Scientist: A tryptophan sits on a strand of our target, a NUDIX domain-containing protein from Planctomycetota, and the starting nanobody rests its framework against it.

The target sequence: MNVIQGVVVVVHREGRFLMIQRAPHILAGGAWCFVGGGIEPGETQEAAVVREFREEVGGGVRPIGKVWEYTRPDGMLILHWWLADLEDDALTLNLEEVTQCRWCTPDEIDTLTNVLESNRAFLREVGRALLAPQ

The starting binder: DVQLVESGGGLVQPGGSLRLSCAASGDISNIIFMGWYRQAPGKQRELVATILASGKTFYADSVKGRFTISRDNAKNTVYLQMNSLRPEDTAVYYCNAYQSGRRTRGKSYWGQGTLVTVSS

Modelled complex:
């Protein structure tokens, strides 16, 4: 049995998370989510974070640490959620996978009508604390 | 600034146990998570375990069921209880902490590491 492993890239700036809207022809097309994708054979989670961010939105990130894990109910997909710092904000979207991106507060994300449920769970358990005032 | 000091490493036989400690000091407000990484000779550093301020934990698959990360908030100390140790667990273990910034980038801090050797 082959469990698929992937990463999710959490970037925040000025109280907002970077969200992307998935292209209509791919799985869950039109949904809003964090940047992410599959881990390639032999690749570390950190390396996958950097590669997926570059591939989907053209920018650069530095991984900071793993902050969450999601296992799909059937157990066949595990997503490793990583906090990362934005190093290169000259974004160029891969329009075959991403139609747009948006910097959203958690409240703005809650109002979106088509958000992957794992992303809503992330915000409740971790995401809001990452942005809490100090 | 945050200072992290690891301790508890050493030489242990296969099947044995060790408990690592990481004491945090300095300006420890707003630490969002702490964790343990390890690096074996000739290998890339890898995540071992994370503990969030909420107490939720995550583990690398290779250590699930054998290692437990925990936190004593009164002592600002995170522990890694390592049971059923194997030779492949041999590595330098590093403590890590992430401190959030309100309108600024958060900052990661790292300890200098503690060596764990599992060998007969």
């Amino acid at each position: 049995m082959n469990v698929i492993q992937g990463v999710v890239v959490v970037v925040h700036r000025e109280g907002r998370f970077l969200m992307i809207q998935r292209a209509p022809h791919i799985l869950a097309g039109g949904a809003w989510c964090f940047v992410g994708g599959g881990i390639e054979p032999g690749e570390t989670q950190e390396a996958a974070v950097v590669r997926e961010f570059r591939e989907e939105v053209g920018g650069g990130v530095r991984p900071i640490g793993k902050v969450w894990e999601y296992t799909r109910p059937d157990g066949m997909l595990i997503l490793h959620w990583w906090l990362a710092d934005l190093e290169d904000d000259a974004l160029t979207l891969n329009l075959e996978e991403v139609t747009q991106c948006r910097w959203c507060t958690p409240d703005e994300i809650d109002t979106l009508t088509n958000v992957l449920e794992s992303n809503r769970a992330f915000l409740r358990e971790v995401g809001r604390a990452l942005l809490a005032p100090q | 600034d945050v200072q992290l000091v690891e301790s508890g490493g050493g030489l242990v036989q296969p099947g044995g146990s060790l408990r690592l400690s990481c004491a945090a000091s300095g300006d420890i407000s707003n630490i969002i998570f702490m964790g343990w990484y390890r690096q074996a000779p000739g290998k890339q550093r890898e995540l071992v375990a994370t503990i969030l301020a909420s107490g939720k934990t995550f583990y690398a698959d290779s250590v699930k069921g054998r290692f437990t990360i925990s936190r004593d908030n009164a002592k600002n100390t995170v522990y890694l209880q390592m049971n059923s140790l194997r030779p492949e667990d041999t590595a330098v273990y590093y403590c890590n902490a992430y401190q959030s910034g309100r309108r600024t980038r958060g900052k990661s801090y790292w300890g200098q590491g503690t060596l764990v050797t599992v060998s007969s």

How should I read the comparisons?

Colleague: Every structure is predicted, and every change in binding is computed from those structures rather than measured. Each mutant is compared with the parent sequence, the best design so far. Edits are always in the binder, and numbering is sequential along each chain, not an antibody scheme.

Scientist: What happens with F33I in CDR1, plus T50I and F58W in CDR2?

Colleague: F33 lies against target G65, V67 and L83, T50 hydrogen-bonds to the target's K66 backbone, and F58 covers target V67, W68 and E69. The mutant underperforms badly in silico. It has no reliable pose, perhaps because reshaping three side chains along one strand spoils the fit.

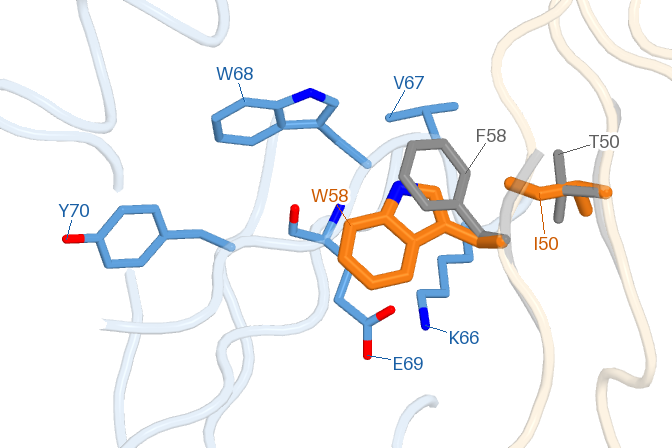
F58W and T50I are overlaid on the parent pose near target K66 to Y70, with old side chains gray, new ones orange and target residues blue. The close-ups each come from a single predicted structure, whose polar contacts are dashed; the text goes by what most predictions agree on, which may be fewer bonds.

Scientist: And F33L with the CDR3 edits R102L and S108A?

Colleague: F33 has those same partners, R102 meets target P133 and Q134, and S108 grazes target I64. Predicted affinity is higher, making this the parent sequence. L33 keeps only target G65, while L102 and A108 brush target E14 and I64, respectively. Binder N30 and N96 gain hydrogen bonds to the target backbone at Q134 and I64, which may outweigh some lost packing, but no single edit can take credit.

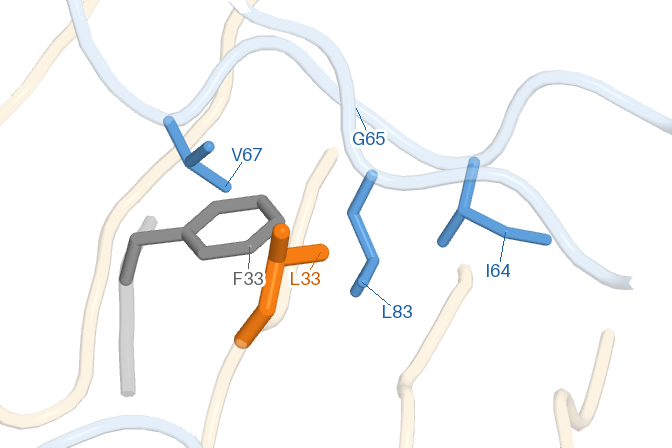
F33L is shown beside target I64, G65, V67 and L83.

Scientist: What about L33F, L52D and N96T?

Colleague: L33 touches target G65, L52 in CDR2 rests on target V67, and N96 in CDR3 bonds to the target's I64 backbone. The combination is computed to be very unfavorable, without a dependable pose. Aspartate may be costly to bury against valine, and threonine may not reach the backbone.

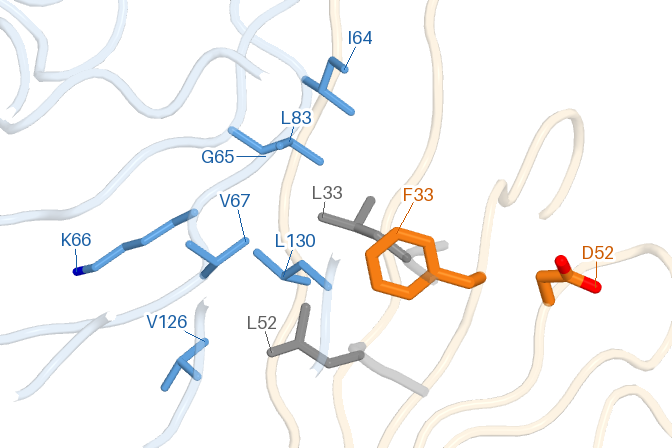
L33F and L52D appear near target G65, V67 and L83.

Scientist: How do T50P, L102K and G106R fare?

Colleague: T50 bonds to and lies against target K66, while L102 and G106 in CDR3 skim target E14 and D85. These edits are predicted to be severely damaging. No clear pose emerges. Proline could distort CDR2, though the added positive charges may also matter.

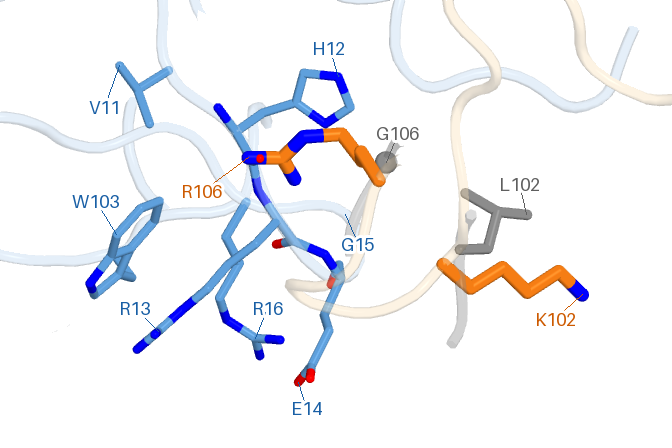
G106R and L102K are superimposed on the parent pose near target V11 to R16.

Scientist: What does L33A do alone?

Colleague: It trims the leucine that meets target G65. Predicted affinity is much lower, and the binder's placement becomes uncertain. Glycine offers no side chain, so the binder probably has to supply bulk that alanine lacks.

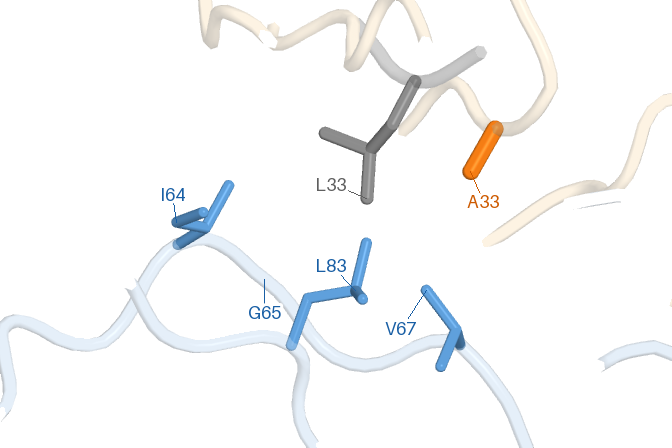
L33A is shown with target I64, G65, V67 and L83.

Scientist: Suppose we combine L52H, G101L and L102I?

Colleague: L52 covers target V67, G101 has no lasting partner, and L102 grazes target E14. In silico, the mutant underperforms by a wide margin. With no trustworthy pose, I can only suggest that polar histidine suits valine poorly, or that losing glycine restricts CDR3.

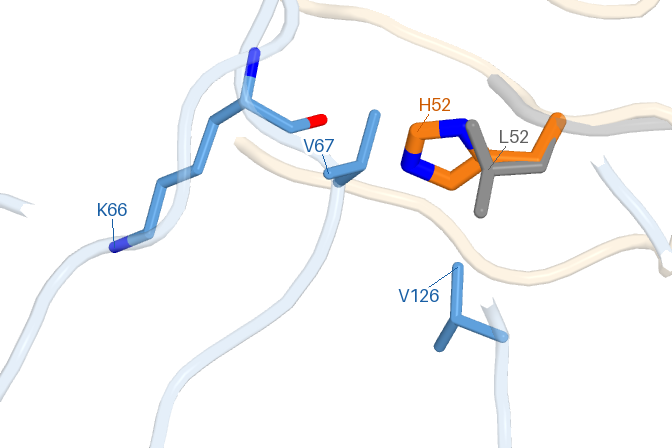
L52H is overlaid on the parent pose beside target K66, V67 and V126.

Scientist: And G106K by itself?

Colleague: G106 only just reaches target D85. Replacing it is computed to be strongly unfavorable. Lysine finds no stable partner despite that acid, and binder N30, L33 and F58 lose contacts with target Q134, G65 and K66. The loop may need glycine's small size or flexibility.

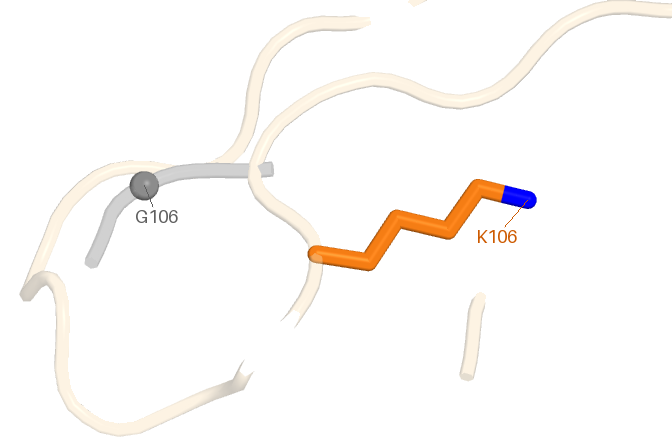
G106K is shown with the old binder laid onto the new pose and no target residue close enough to draw.

Scientist: What of S100A, L102F and R103Y, all in CDR3?

Colleague: S100 lightly touches target H12, and L102 and R103 brush target E14. Predicted affinity is far lower. No convincing pose results, and such faint original contacts don't explain why.

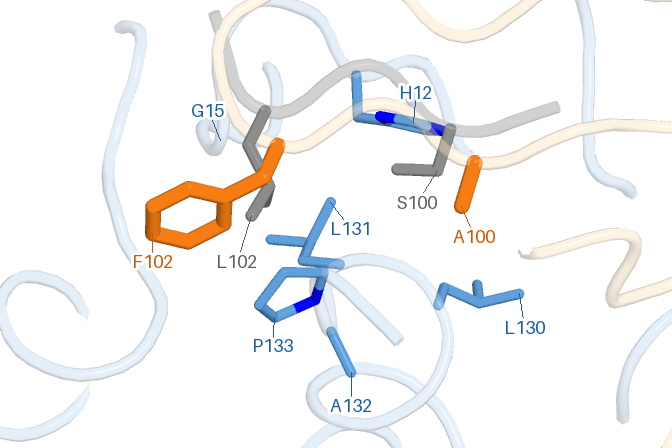
L102F and S100A appear near target H12, G15 and L130 to P133.

Scientist: How about T50I with L102N?

Colleague: T50 holds the target's K66 backbone, and L102 skims target E14. The pair is predicted to be highly damaging and leaves the pose unresolved. Isoleucine is larger than threonine and lacks its hydroxyl, so it may fit poorly against that backbone, but its effect isn't isolated.

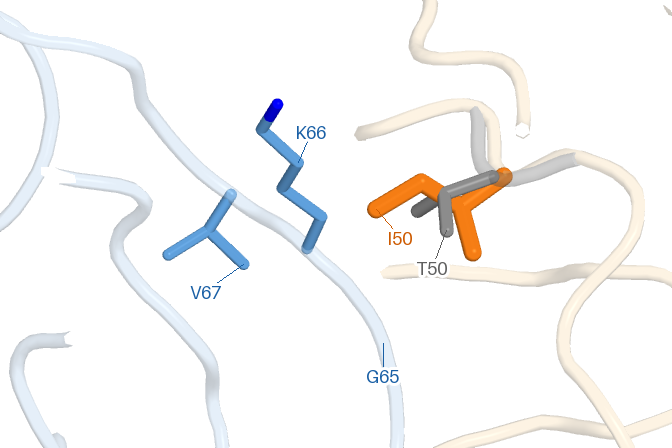
T50I is placed on the parent pose beside target G65, K66 and V67.

Scientist: What does reversing a charge with R105E do?

Colleague: R105 in CDR3 forms a salt bridge with target D89 and a hydrogen bond to the target's L86 backbone. The mutant underperforms in silico. Glutamate keeps neither contact, plausibly because this acidic patch repels it.

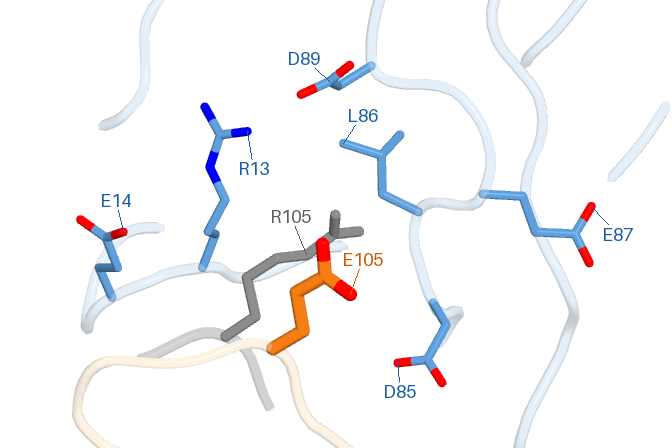
R105E is shown near target D85, L86, E87 and D89.

Scientist: And I32Y with S100T?

Colleague: I32 in CDR1 leans on target Q134, and S100 grazes target H12. The pair is predicted to be advantageous and enters the parent sequence. Y32 reaches target L130 as well as Q134, while T100 brushes target L130, A132 and Q134. The broad aromatic ring may help offset the loss of binder L33's packing and T50's hydrogen bond, though either edit could contribute.

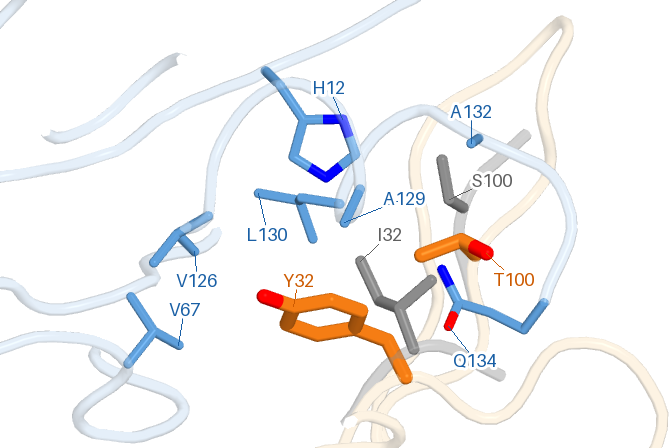
I32Y and S100T appear with target H12, L130, A132 and Q134.

Scientist: What follows from L52W, F58V and R105I?

Colleague: L52 sits on target V67, F58 spans target K66 to W68, and R105 contacts target R13 and the L86 backbone. Predicted affinity is sharply lower, with no credible pose. Tryptophan might crowd the strand, valine would cover less of it, and isoleucine cannot make arginine's polar contacts.

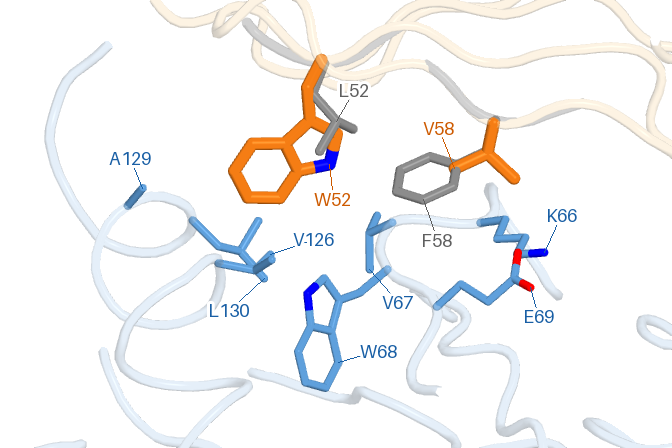
F58V and L52W are overlaid on the parent pose near target K66 to E69.

Scientist: What about Y98N, L102F and T104H?

Colleague: Y98 in CDR3 hydrogen-bonds to target H12 and nestles against it, I64 and L83. L102 skims target E14 and L131, and T104 also grazes that glutamate. This set is computed to be very unfavorable. The placement is unreliable, and losing tyrosine's ring and reach is a plausible cause.

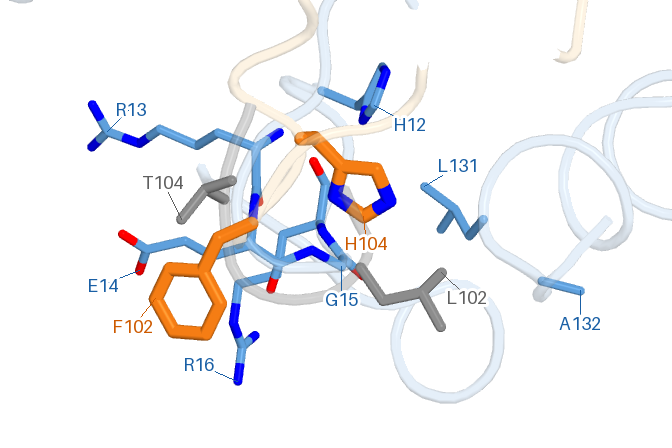
T104H and L102F are superimposed on the parent pose near target E14, G15 and L131.

Scientist: How do K56R, T100Q and L102N compare?

Colleague: K56 in CDR2 currently has no steady partner. T100 brushes target L130, A132 and Q134, and L102 grazes target E14 and L131. The mutant outperforms the parent sequence in silico and replaces it. R56 forms a salt bridge with target E125, and Q100 bonds to the target backbone at A129 and L130 while resting on P133. N102 makes only light contact. Binder N30 trades its hydrogen bond for packing on target P133, and binder L33 regains target G65. Longer polar side chains probably help, although the edits aren't separated.

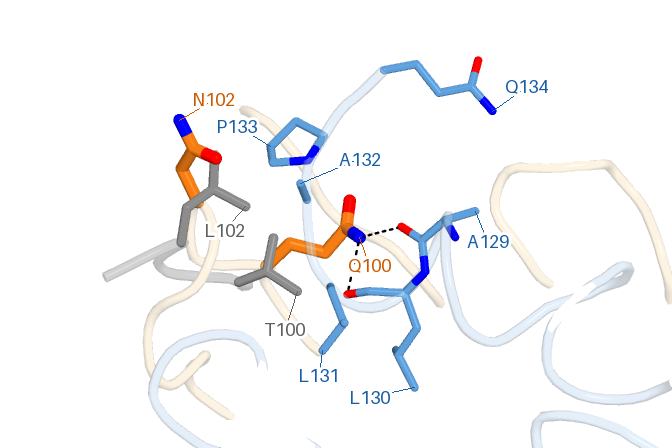
T100Q and L102N are shown along target A129 to Q134.

Scientist: And R103Y alone?

Colleague: R103 lies against target G15, and its backbone bonds to those of target G15 and L131. The edit is computed to be favorable and joins the parent sequence. Tyrosine keeps the L131 bond and covers target G15, L131 and A132, so broader packing likely outweighs the lost G15 bond. The same edit belongs to an earlier underperforming trio, a reminder that a combination says little about each member.

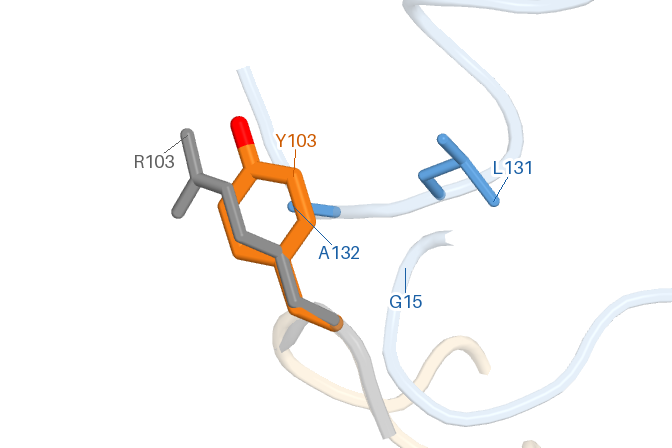
R103Y appears beside target G15, L131 and A132.

Scientist: What happens with I28T, G101S and Y103T?

Colleague: I28 in CDR1 has no persistent contact, G101 skims target L131 to P133, and Y103 has the contacts just described. Predicted affinity is much lower. T28 stays unengaged, S101 grazes target P133, and T103 merely brushes target E14. Losing the ring probably costs more than new contacts from binder N30 and N102 return.

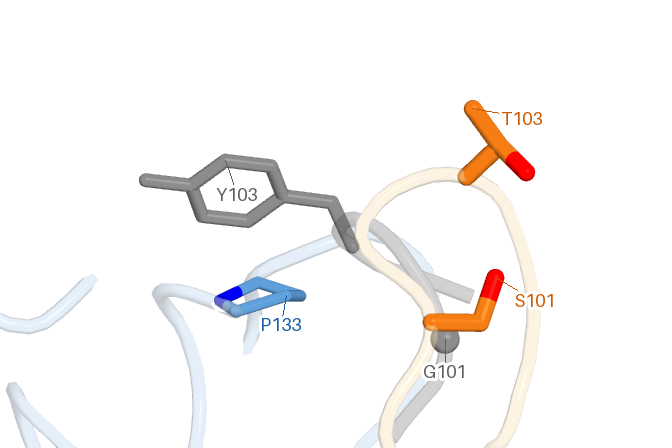
Y103T and G101S are shown near target P133, with the old binder laid onto the new pose.

Scientist: And Y98E with G106D?

Colleague: Y98 bonds to target H12 and covers target I64 and L83, while G106 lightly touches that histidine. The pair is predicted to be severely damaging, and no reliable pose remains. A charge against nonpolar side chains and the loss of glycine could both contribute.

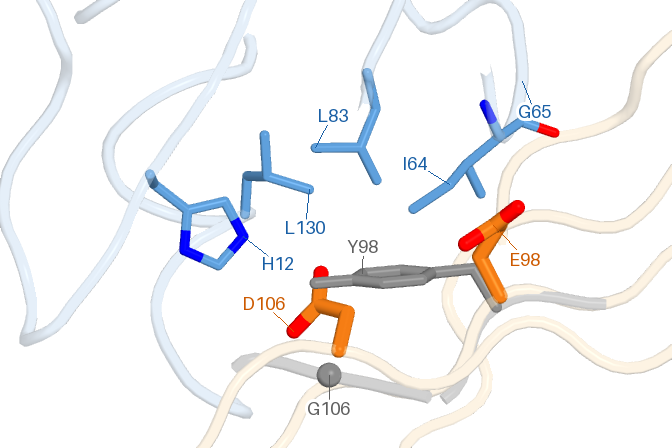
Y98E and G106D are overlaid on the parent pose near target H12, I64 and L83.

Scientist: Which design comes out best overall?

Colleague: The one carrying I32Y, F33L, K56R, S100Q, R102N, R103Y and S108A relative to the start. Its predicted affinity is far higher, and its interface is modelled with confidence.

Its sequence: DVQLVESGGGLVQPGGSLRLSCAASGDISNIYLMGWYRQAPGKQRELVATILASGRTFYADSVKGRFTISRDNAKNTVYLQMNSLRPEDTAVYYCNAYQQGNYTRGKAYWGQGTLVTVSS

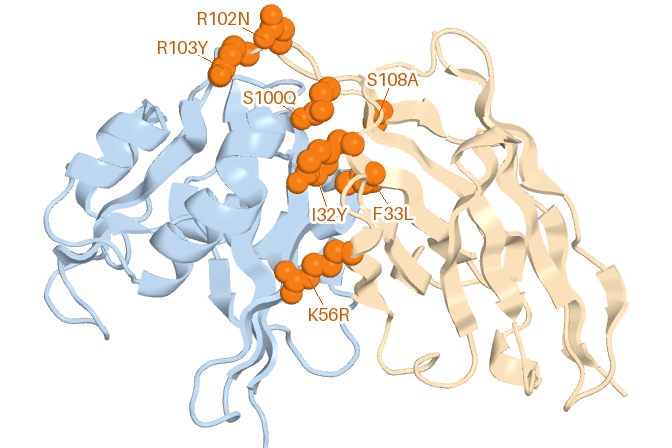
The final complex shows the target in pale blue and the binder in pale orange, with side chains that differ from the start as orange spheres.

Scientist: So what does this target want from a binder?

Colleague: The predictions favor nonpolar cover for its strands: binder L33 on target G65, binder L52 and F58 around target V67, and framework Y37 and L47 on the target tryptophan, W82. Binder Y98 supplies both a ring for target I64 and L83 and a hydrogen bond to target H12.

Near the target's C-terminus, they favor aromatic rings at binder 32 and 103, a long hydrogen-bonding side chain at 100, and arginine at 56 facing target E125. Binder R105 suits the acidic patch around target D85.

Single edits argue against alanine at binder 33, glutamate at 105 and lysine at 106. Less directly, the combinations favor keeping binder T50 and F58, and avoiding acidic or small polar residues at 52 and 98.